An arginine stands out on the face of this target: a positive charge beside a patch made largely of methionine, leucine, valine and isoleucine. What should a binder put opposite it, and what should cover the greasy ground next door?

The target is a DUF493 domain-containing protein from Pseudomonadota, and the binder is a nanobody. Structures and binding outcomes here are all model predictions, not measurements, so experiments may tell a different story. Both chains are numbered sequentially from their first residue, not by an antibody scheme.

Target sequence: MVGPPSPLSFPTDYPVKVVGRPEDGFRARVHSIVLRHAPALDAERVTERPSANGKYVSISYVLVAESRAQIEALIAELQACDGVMMLL

Starting nanobody: EVQLVESGGGLVQAGGFLRLSCELRGSTFGLYNFAWFRQAPGKEREFVAGMDRNGEAIEFVKGRFTISRDNAKSTVYLQMSSLKPEDTAIYFCARNVGRVLTVIPLSLTYWGRGTQVTVSS

Predicted structure:
């Protein structure tokens, strides 16, 4: 059996980090996907950090999640997004 | 049943080193992405390093922690050097399937039981 250790109560702040190579429009592709699923995202709640060797970027979003279905759809689209290597 | 078994933790003085091991049992090692997380008392679990099933490594503890894998031993390692008291935590190994290493609250994630690392000043 696998699943989250506790149920989420919506709406909730939901942090997600997207890690990938900052090449070929990566940032724009990730931002577009996140905004489609969370159009009220506050730009002040988006940050970036380079990886230890500088080859990768981690883009951190703190979005307001309205439902489990919304977040599952976001994760699925990010998993299919070219250049995404990790979702944390 | 598929299991992750962490080992290699212990008490070490600041400036020291440890190598943590995470052995996969009961499944085909090459199918999985792996990650190391740590959790200090009263804090959330924190991503340390990850390696996808193709061997691509991503590390966020600059110059001090290195992730590696040994397919013959079905084991993922975390080599820790220049240890500091703030590195004190329980270290967990996690794994998942798929192209993208996904370790978030709503994702399917399998965790080991963890291994304690304590760094004295």
């Amino acid at each position: 059996m696998v699943g989250p250790p506790s149920p989420l109560s919506f709406p909730t702040d939901y942090p997600v980090k997207v890690v990938g190579r900052p090449e070929d429009g990566f940032r724009a592709r990730v931002h577009s996907i996140v905004l489609r699923h969370a159009p009220a995202l506050d730009a002040e709640r988006v940050t970036e950090r380079p990886s230890a060797n500088g080859k990768y970027v981690s883009i951190s979003y703190v979005l307001v999640a309205e439902s489990r279905a919304q977040i599952e759809a976001l994760i699925a689209e990010l998993q299919a997004c070219d250049g995404v290597m990790m979702l944390l | 049943e598929v299991q992750l078994v962490e080992s290699g933790g212990g008490l070490v003085q600041a400036g020291g080193f440890l190598r943590l091991s995470c052995e996969l049992r009961g499944s085909t090692f090459g199918l999985y992405n792996f990650a190391w997380f740590r959790q200090a008392p009263g804090k959330e679990r924190e991503f340390v390093a990850g390696m996808d099933r193709n061997g691509e490594a991503i590390e966020f503890v600059k110059g001090r922690f290195t992730i590696s894998r040994d397919n013959a031993k079905s084991t993922v390692y975390l080599q820790m050097s220049s240890l500091k008291p703030e590195d004190t935590a329980i270290y967990f190994c996690a794994r998942n399937v798929g192209r993208v290493l996904t370790v978030i609250p709503l994702s399917l994630t399998y965790w080991g039981r963890g291994t304690q690392v304590t760094v004295s000043s």

The arginine is the target's Arg21. In the starting model, the binder's Glu56, in CDR2, forms a salt bridge with it and a hydrogen bond to target Tyr56. CDR3 lies along the target strand containing Met85 and Leu87, where binder residues Leu101 and Val103 make backbone-to-backbone hydrogen bonds. Nearby, binder Ile104 packs against target Ile75 and Leu88. This design is the first running best.

## D52S

Asp52 sits in CDR2, close in sequence to Glu56, but has no steady contact with the target. The substitution swaps its negative charge for a small, neutral serine. How would you characterise the predicted binding outcome of D52S?

Result: Unchanged binding, by prediction; the running best stays as it is. Ser52 also finds no steady target contact. A residue that touches nothing probably has little to lose, although a few packing contacts elsewhere, including Glu56 against target Tyr56, disappear.

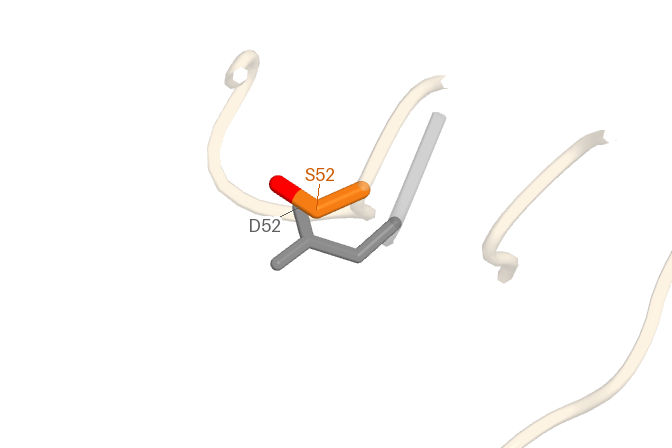
D52S in CDR2, with the old side chain in gray and the new one in orange; no target residue, which would be blue, is close enough to be drawn. Only one of the repeated predictions is pictured each time, with dashes for its possible hydrogen bonds; a bond that most other predictions lack is treated as absent in the text.

## N54E with I104L

This mutant carries two substitutions. Asn54, in CDR2, has no steady target contact and becomes a negatively charged glutamate. Ile104, in CDR3, packs on target Ile75 and Leu88 and becomes leucine, its isomer. In a hypothetical where the running best acquires both, which direction would predicted binding move?

Result: Upward, a plain predicted gain, and this mutant becomes the running best. Leu104 now packs on target Val16, Ile75, Leu87 and Leu88. Glu54 has no steady contact, while binder Asp52 takes over the salt bridge to Arg21 and the hydrogen bond to Tyr56 that Glu56 gives up. Leucine's wider nonpolar contact may help, but the pair is not separated here.

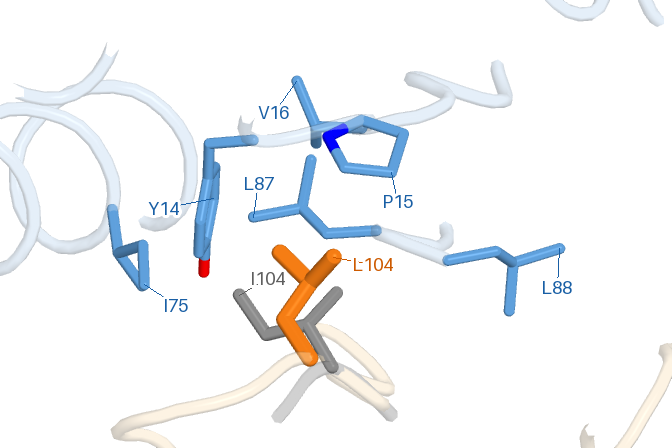
I104L in CDR3, beside target Tyr14, Pro15, Val16, Ile75, Leu87 and Leu88.

## L104I with L108W

Now Leu104 returns to isoleucine, and Leu108, another CDR3 residue, becomes the much bulkier tryptophan. Leu104 packs on target Val16, Ile75, Leu87 and Leu88; Leu108 only grazes Val2. Do L104I and L108W together leave predicted binding intact?

Result: No, they impair it, and by a large margin in the prediction. The running best is kept. The model cannot settle on a trustworthy placement for this mutant, so there are no new contacts to interpret. Tryptophan's bulk may be hard to accommodate, but neither substitution can be blamed alone.

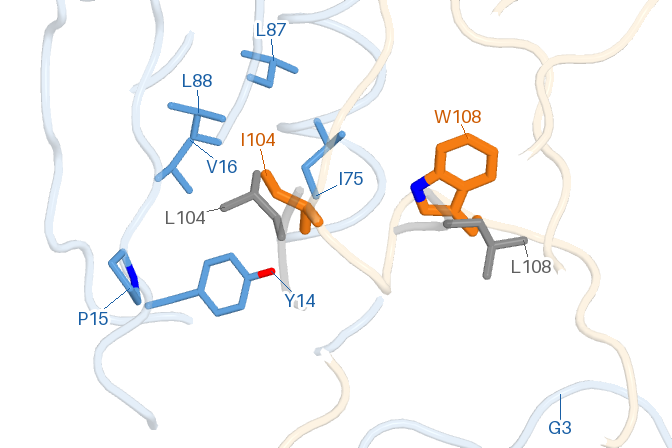
L104I and L108W in CDR3, with target Gly3, Tyr14, Pro15, Val16, Ile75, Leu87 and Leu88 around them.

## P105G

Pro105 follows Leu104 in CDR3. It packs on target Tyr14, and its backbone hydrogen-bonds to that same residue. Glycine would remove the side chain altogether. How would you characterise the predicted binding outcome of P105G?

Result: Improved binding, a plain gain by prediction, and P105G is carried forward. Gly105 makes only slight contact with target Tyr14 and Ile75. Elsewhere, the side chain of binder Arg99 gains a hydrogen bond to the backbone of Val84. Glycine is smaller and more flexible than proline, which may let the loop settle better even as local contact is lost.

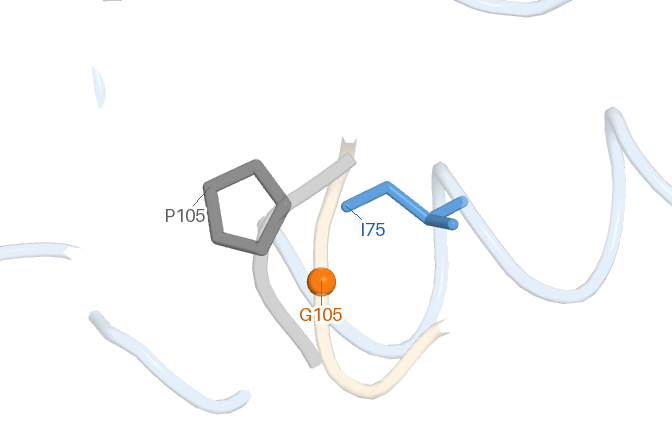
P105G near target Ile75, with the old binder laid onto the new pose.

## T109V

Thr109 lies late in CDR3 and has no steady contact with the target. Valine is similar in size but lacks the hydroxyl. In a hypothetical where the running best acquires T109V, which direction would predicted binding move?

Result: Upward, again a plain predicted gain, and T109V joins the running best. Yet Val109 has no steady target contact either. The contacts do not explain this improvement; an effect within the binder itself is possible, but nothing here demonstrates one.

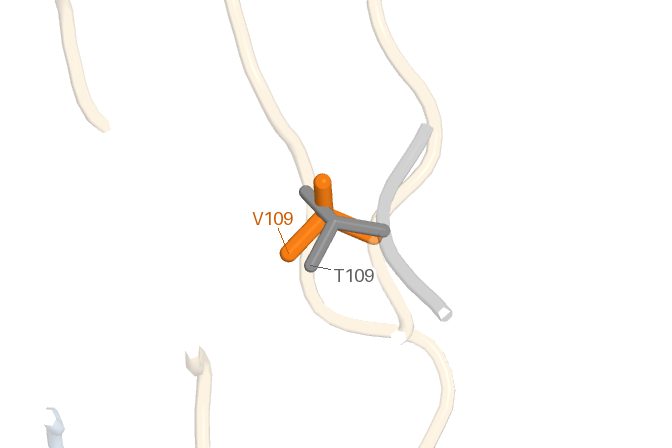
T109V in CDR3, where no target residue is close enough to be drawn.

## T102K

Thr102 sits in the middle of CDR3 and packs on target Leu87. Lysine is longer and positively charged. Does T102K leave predicted binding intact?

Result: No, it impairs binding severely in the prediction, and the running best stands. The binder shifts on the target, and Lys102 ends up without a steady contact. A long, charged side chain probably suits the nonpolar surface of Leu87 poorly.

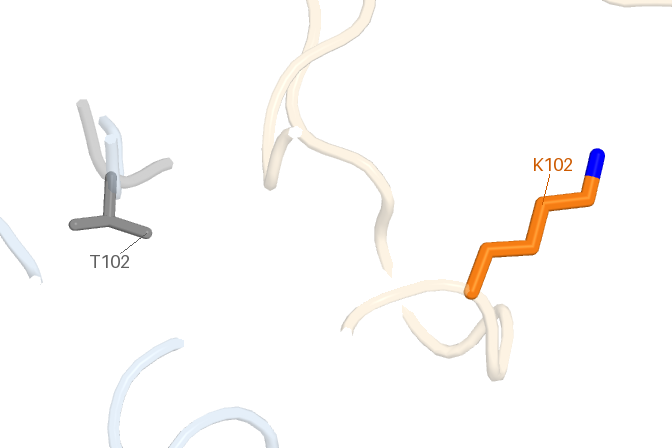
T102K with the old binder laid onto the new pose; no target residue is close enough to be drawn.

## T102Q with L104V

The same position is tested again, now with a partner. Thr102, still packed on target Leu87, becomes glutamine, which is longer but neutral. Leu104, packed on Val16, Ile75, Leu87 and Leu88, becomes the smaller valine. How would you characterise the predicted binding outcome of the pair?

Result: Unchanged binding, by prediction, so the running best is retained. Gln102 keeps its packing on Leu87 and adds a hydrogen bond to target Gln79. Val104 packs on Tyr14, Ile75, Leu87 and Leu88, and shares a backbone-to-backbone hydrogen bond with Leu87. The mutant keeps both polar and nonpolar contact, which may be why it holds level; opposing effects of the two substitutions could also cancel.

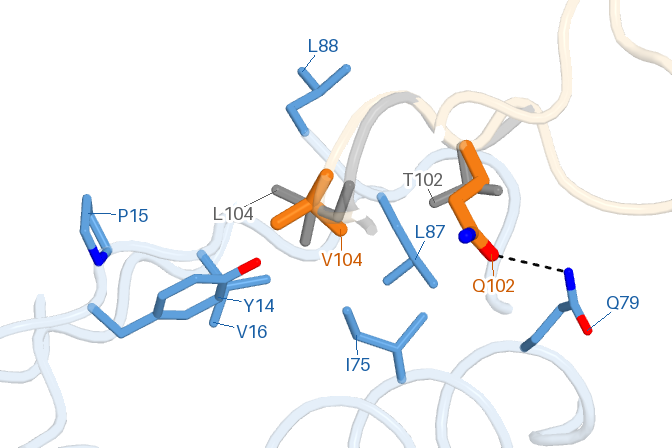
T102Q and L104V, beside target Tyr14, Pro15, Val16, Ile75, Gln79, Leu87 and Leu88.

## T102H with L104Q

Here Thr102 becomes histidine, a larger ring, and Leu104 becomes glutamine, a polar side chain. The old residues pack as before: Thr102 on target Leu87, Leu104 on Val16, Ile75, Leu87 and Leu88. If the running best acquires both, which direction would predicted binding move?

Result: Downward, and far, in the prediction; the running best is unchanged. His102 packs on Gln79 instead of Leu87. Gln104 gains hydrogen bonds to Tyr14 and to the backbone of Leu88, but packs only on Ile75 and Leu88. Putting a polar group into a nonpolar pocket is a likely cost, though the two substitutions are not tested apart.

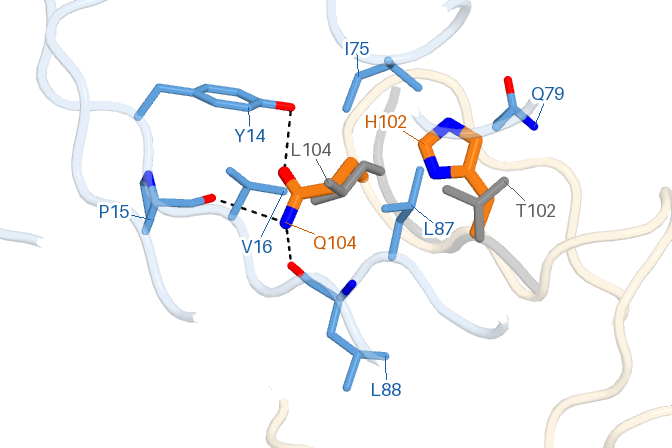
T102H and L104Q, with target Tyr14, Pro15, Val16, Ile75, Gln79, Leu87 and Leu88.

## G30S with D52S

D52S returns in a changed setting. Asp52 now has a salt bridge with target Arg21, a hydrogen bond to Tyr56, and packing on Tyr56 and Met85. Its partner is G30S, in CDR1, where Gly30 has no steady target contact. Do G30S and D52S together leave predicted binding intact?

Result: Yes, and they improve it plainly, by prediction; both are carried forward. Ser30 has no steady contact, and Ser52 only brushes Tyr56 and Met85. Binder Glu56 regains the salt bridge to Arg21 and the hydrogen bond to Tyr56. With another acid filling that role, losing Asp52's charge probably costs little. The source of the extra gain is unresolved, since G30S is never tested alone.

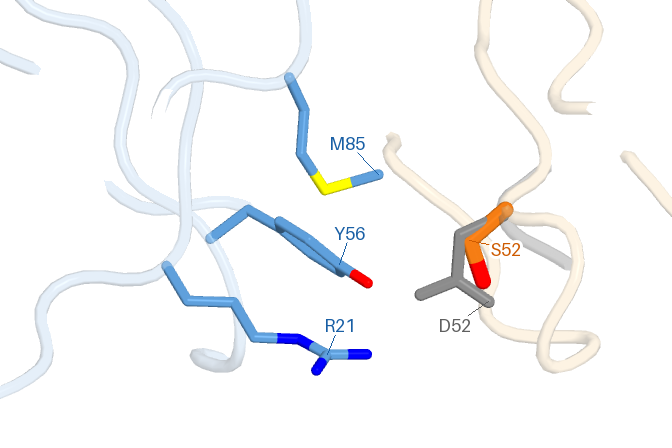
D52S in CDR2, close to target Arg21, Tyr56 and Met85.

## L104I

Leu104 goes back to isoleucine, this time with no companion. It packs on target Val16, Ile75, Leu87 and Leu88. How would you characterise the predicted binding outcome of L104I?

Result: Impaired binding, with a large predicted loss, and leucine stays in the running best. Ile104 touches the same four target residues, so its own contacts do not explain the drop. Farther away, binder Phe60 loses packing on target Tyr56 and Val57, and the backbone of Ala57 loses a hydrogen bond to Asn53. Whether those changes cause the loss is unclear.

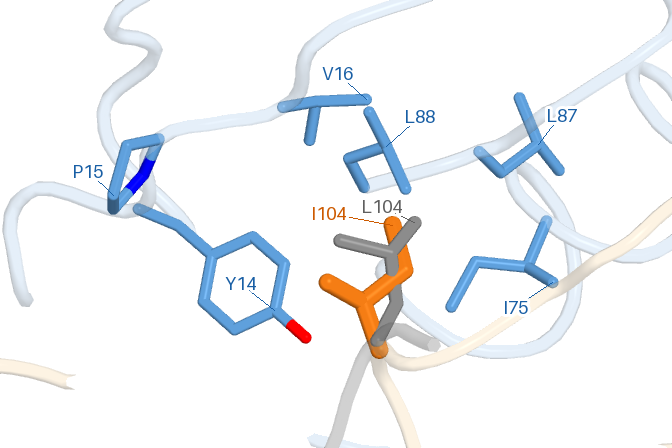
L104I, surrounded by target Tyr14, Pro15, Val16, Ile75, Leu87 and Leu88.

## E59Y with R99I

Glu59, in CDR2, meets target Ala52 through a backbone-to-backbone hydrogen bond. Arg99, in CDR3, uses its side chain to hydrogen-bond to the backbone of Gln79, Cys81 and Val84. They become tyrosine and isoleucine. If the running best acquires both, which direction would predicted binding move?

Result: Downward, by a large predicted margin, and the running best holds. The binder adopts a different pose. Tyr59 keeps the backbone link to Ala52, but Ile99 packs on Glu72 instead. Isoleucine's side chain cannot form hydrogen bonds, so losing arginine's polar contacts is a plausible contributor, though E59Y may contribute too.

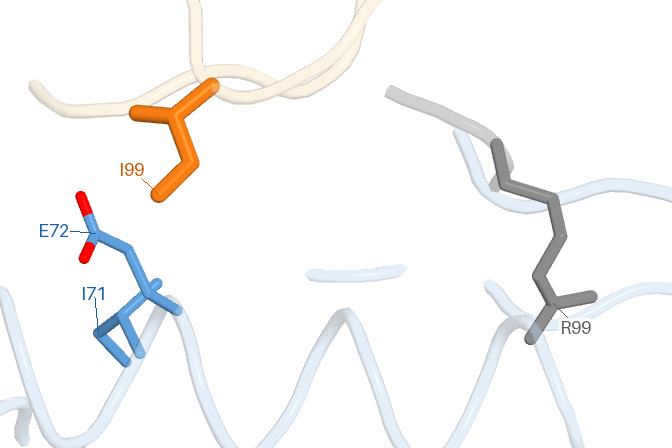
R99I near target Ile71 and Glu72, with the old binder laid onto the new pose.

## E56Y

We come back to the residue facing the arginine. Binder Glu56 has salt bridges with target Arg21 and Lys55, plus a hydrogen bond and packing with Tyr56. Tyrosine offers an aromatic ring but no negative charge. Does E56Y leave predicted binding intact?

Result: No, it impairs binding heavily in the prediction, and Glu56 remains. The new Tyr56 of the binder packs on target Lys55 and Tyr56, but both salt bridges are gone. Losing the negative charge beside two positive residues is the likely reason.

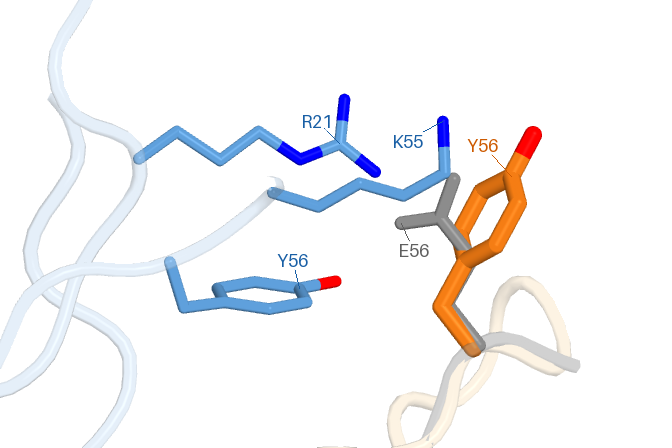
E56Y in CDR2, facing target Arg21, Lys55 and Tyr56.

## N33S with E56Y

Could a smaller neighbour make room for that ring? Asn33, in CDR1, packs on target Met85 and becomes serine, while Glu56, with the same contacts as before, again becomes tyrosine. How would you characterise the predicted binding outcome of this pair?

Result: Impaired binding, again with a large predicted loss; the running best is unchanged. Ser33 only skims Met86. The binder's Tyr56 packs on target Arg21, Lys55 and Met85, without a salt bridge. The missing charge again fits the drop, although N33S may add to it.

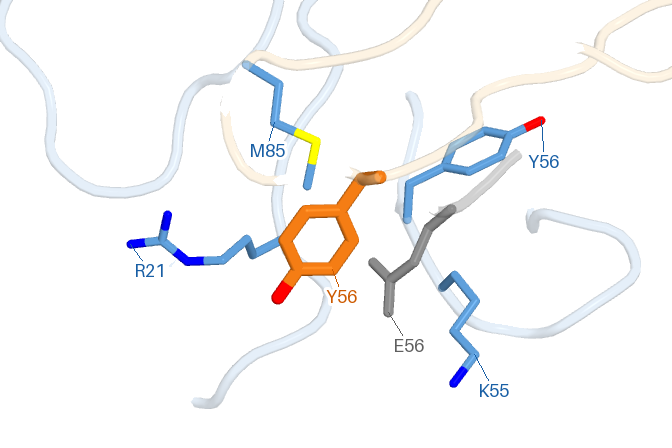
E56Y in the N33S mutant, with target Arg21, Lys55, Tyr56 and Met85.

## S52R

Ser52 makes only slight contact with target Tyr56 and Met85. Arginine is much larger and positively charged. If the running best acquires S52R, which direction would predicted binding move?

Result: Downward, and far, by prediction, so serine stays. The binder shifts; Arg52 packs on Met85, while binder Glu56 loses its salt bridge with target Lys55. Adding positive charge near Arg21 and Lys55 is probably unfavourable, and the extra bulk may matter as well.

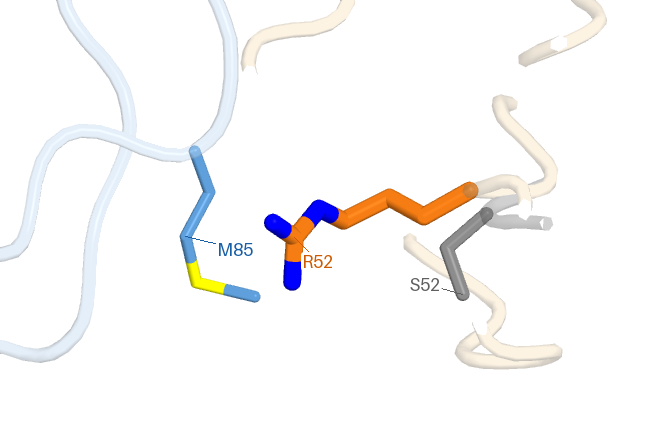
S52R beside target Met85, with the old binder laid onto the new pose.

## R99N with G105E

Arg99 again has side-chain hydrogen bonds to the backbone of target Gln79, Cys81 and Val84; asparagine is shorter and uncharged. Gly105, which only grazes Tyr14, becomes the larger, negatively charged glutamate. Do R99N and G105E together leave predicted binding intact?

Result: No, they impair it greatly in the prediction, and neither is kept. Asn99 has no steady target contact, while Glu105 packs on Leu8. Asparagine is probably too short to replace arginine's reach, but the share due to G105E remains unknown.

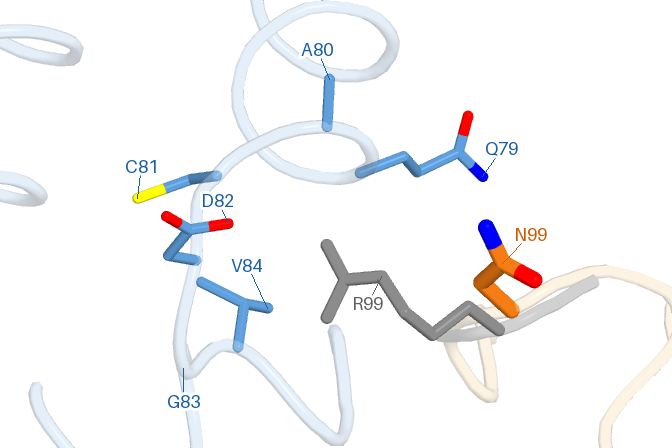
R99N, with target Gln79, Ala80, Cys81, Asp82, Gly83 and Val84.

## T102V

Thr102 now both hydrogen-bonds to target Gln79 and packs on Leu87. Valine has nearly the same size but no hydroxyl. How would you characterise the predicted binding outcome of T102V?

Result: Impaired binding, with a large predicted loss, and the running best stands. Val102 still packs on Gln79 and Leu87, but the hydrogen bond to Gln79 is lost. Because the size barely changes, the missing polar group is the likeliest reason.

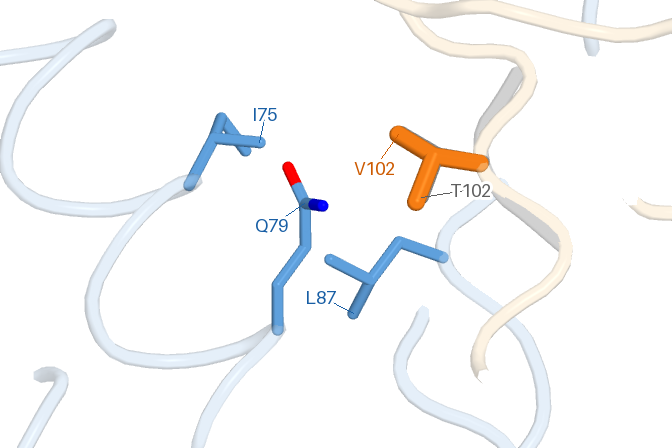
T102V, with target Ile75, Gln79 and Leu87.

## What this target wants

The overall best is the running best reached with G30S and D52S, which also carries N54E, I104L, P105G and T109V. It is predicted to bind far better than the starting design.

Final nanobody: EVQLVESGGGLVQAGGFLRLSCELRGSTFSLYNFAWFRQAPGKEREFVAGMSREGEAIEFVKGRFTISRDNAKSTVYLQMSSLKPEDTAIYFCARNVGRVLTVLGLSLVYWGRGTQVTVSS

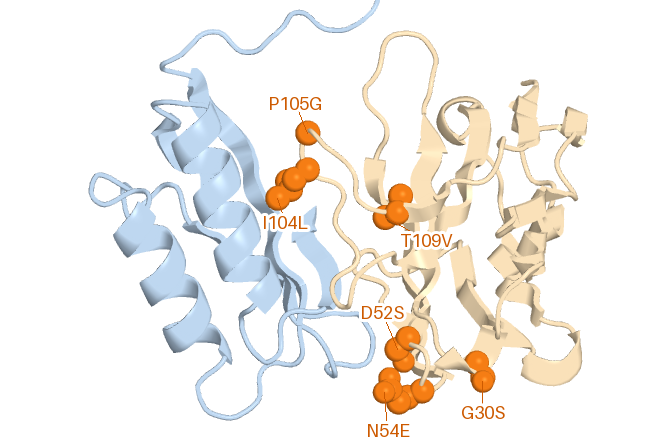
The whole final complex, with the target in pale blue, the binder in pale orange, and the side chains that differ from the start as orange spheres.

Around Arg21 and Lys55, the predictions favor negative charge. Glu56 is the clearest case, since both mutants that replace it with tyrosine fare far worse. Glu54 also forms a salt bridge with Arg21 in the final model, but its separate value is untested. At position 52, small and neutral serine is tolerated or better, while positively charged arginine is strongly disfavored.

Along CDR3, position 102 favors a neutral side chain able to hydrogen-bond to Gln79 while packing on Leu87. Threonine does this, and glutamine holds level alongside L104V; lysine and valine fare far worse alone, as does histidine paired with L104Q. Position 104 faces Val16, Ile75, Leu87 and Leu88 and favors a nonpolar side chain, with leucine clearly preferred to isoleucine in the later design. Valine is level only in combination, so shape matters here in a way the contacts do not fully explain.

Arg99 appears worth keeping for its reach to the backbone of Gln79, Cys81 and Val84, though both of its replacements came with a second substitution. Glycine is favored over proline at 105, and valine over threonine at 109, even without strong contacts of their own. The advice the predictions favor is to keep acid opposite Arg21, nonpolar packing against Ile75 and Leu88, and a polar link to Gln79, and to avoid placing new positive charge beside Arg21 and Lys55.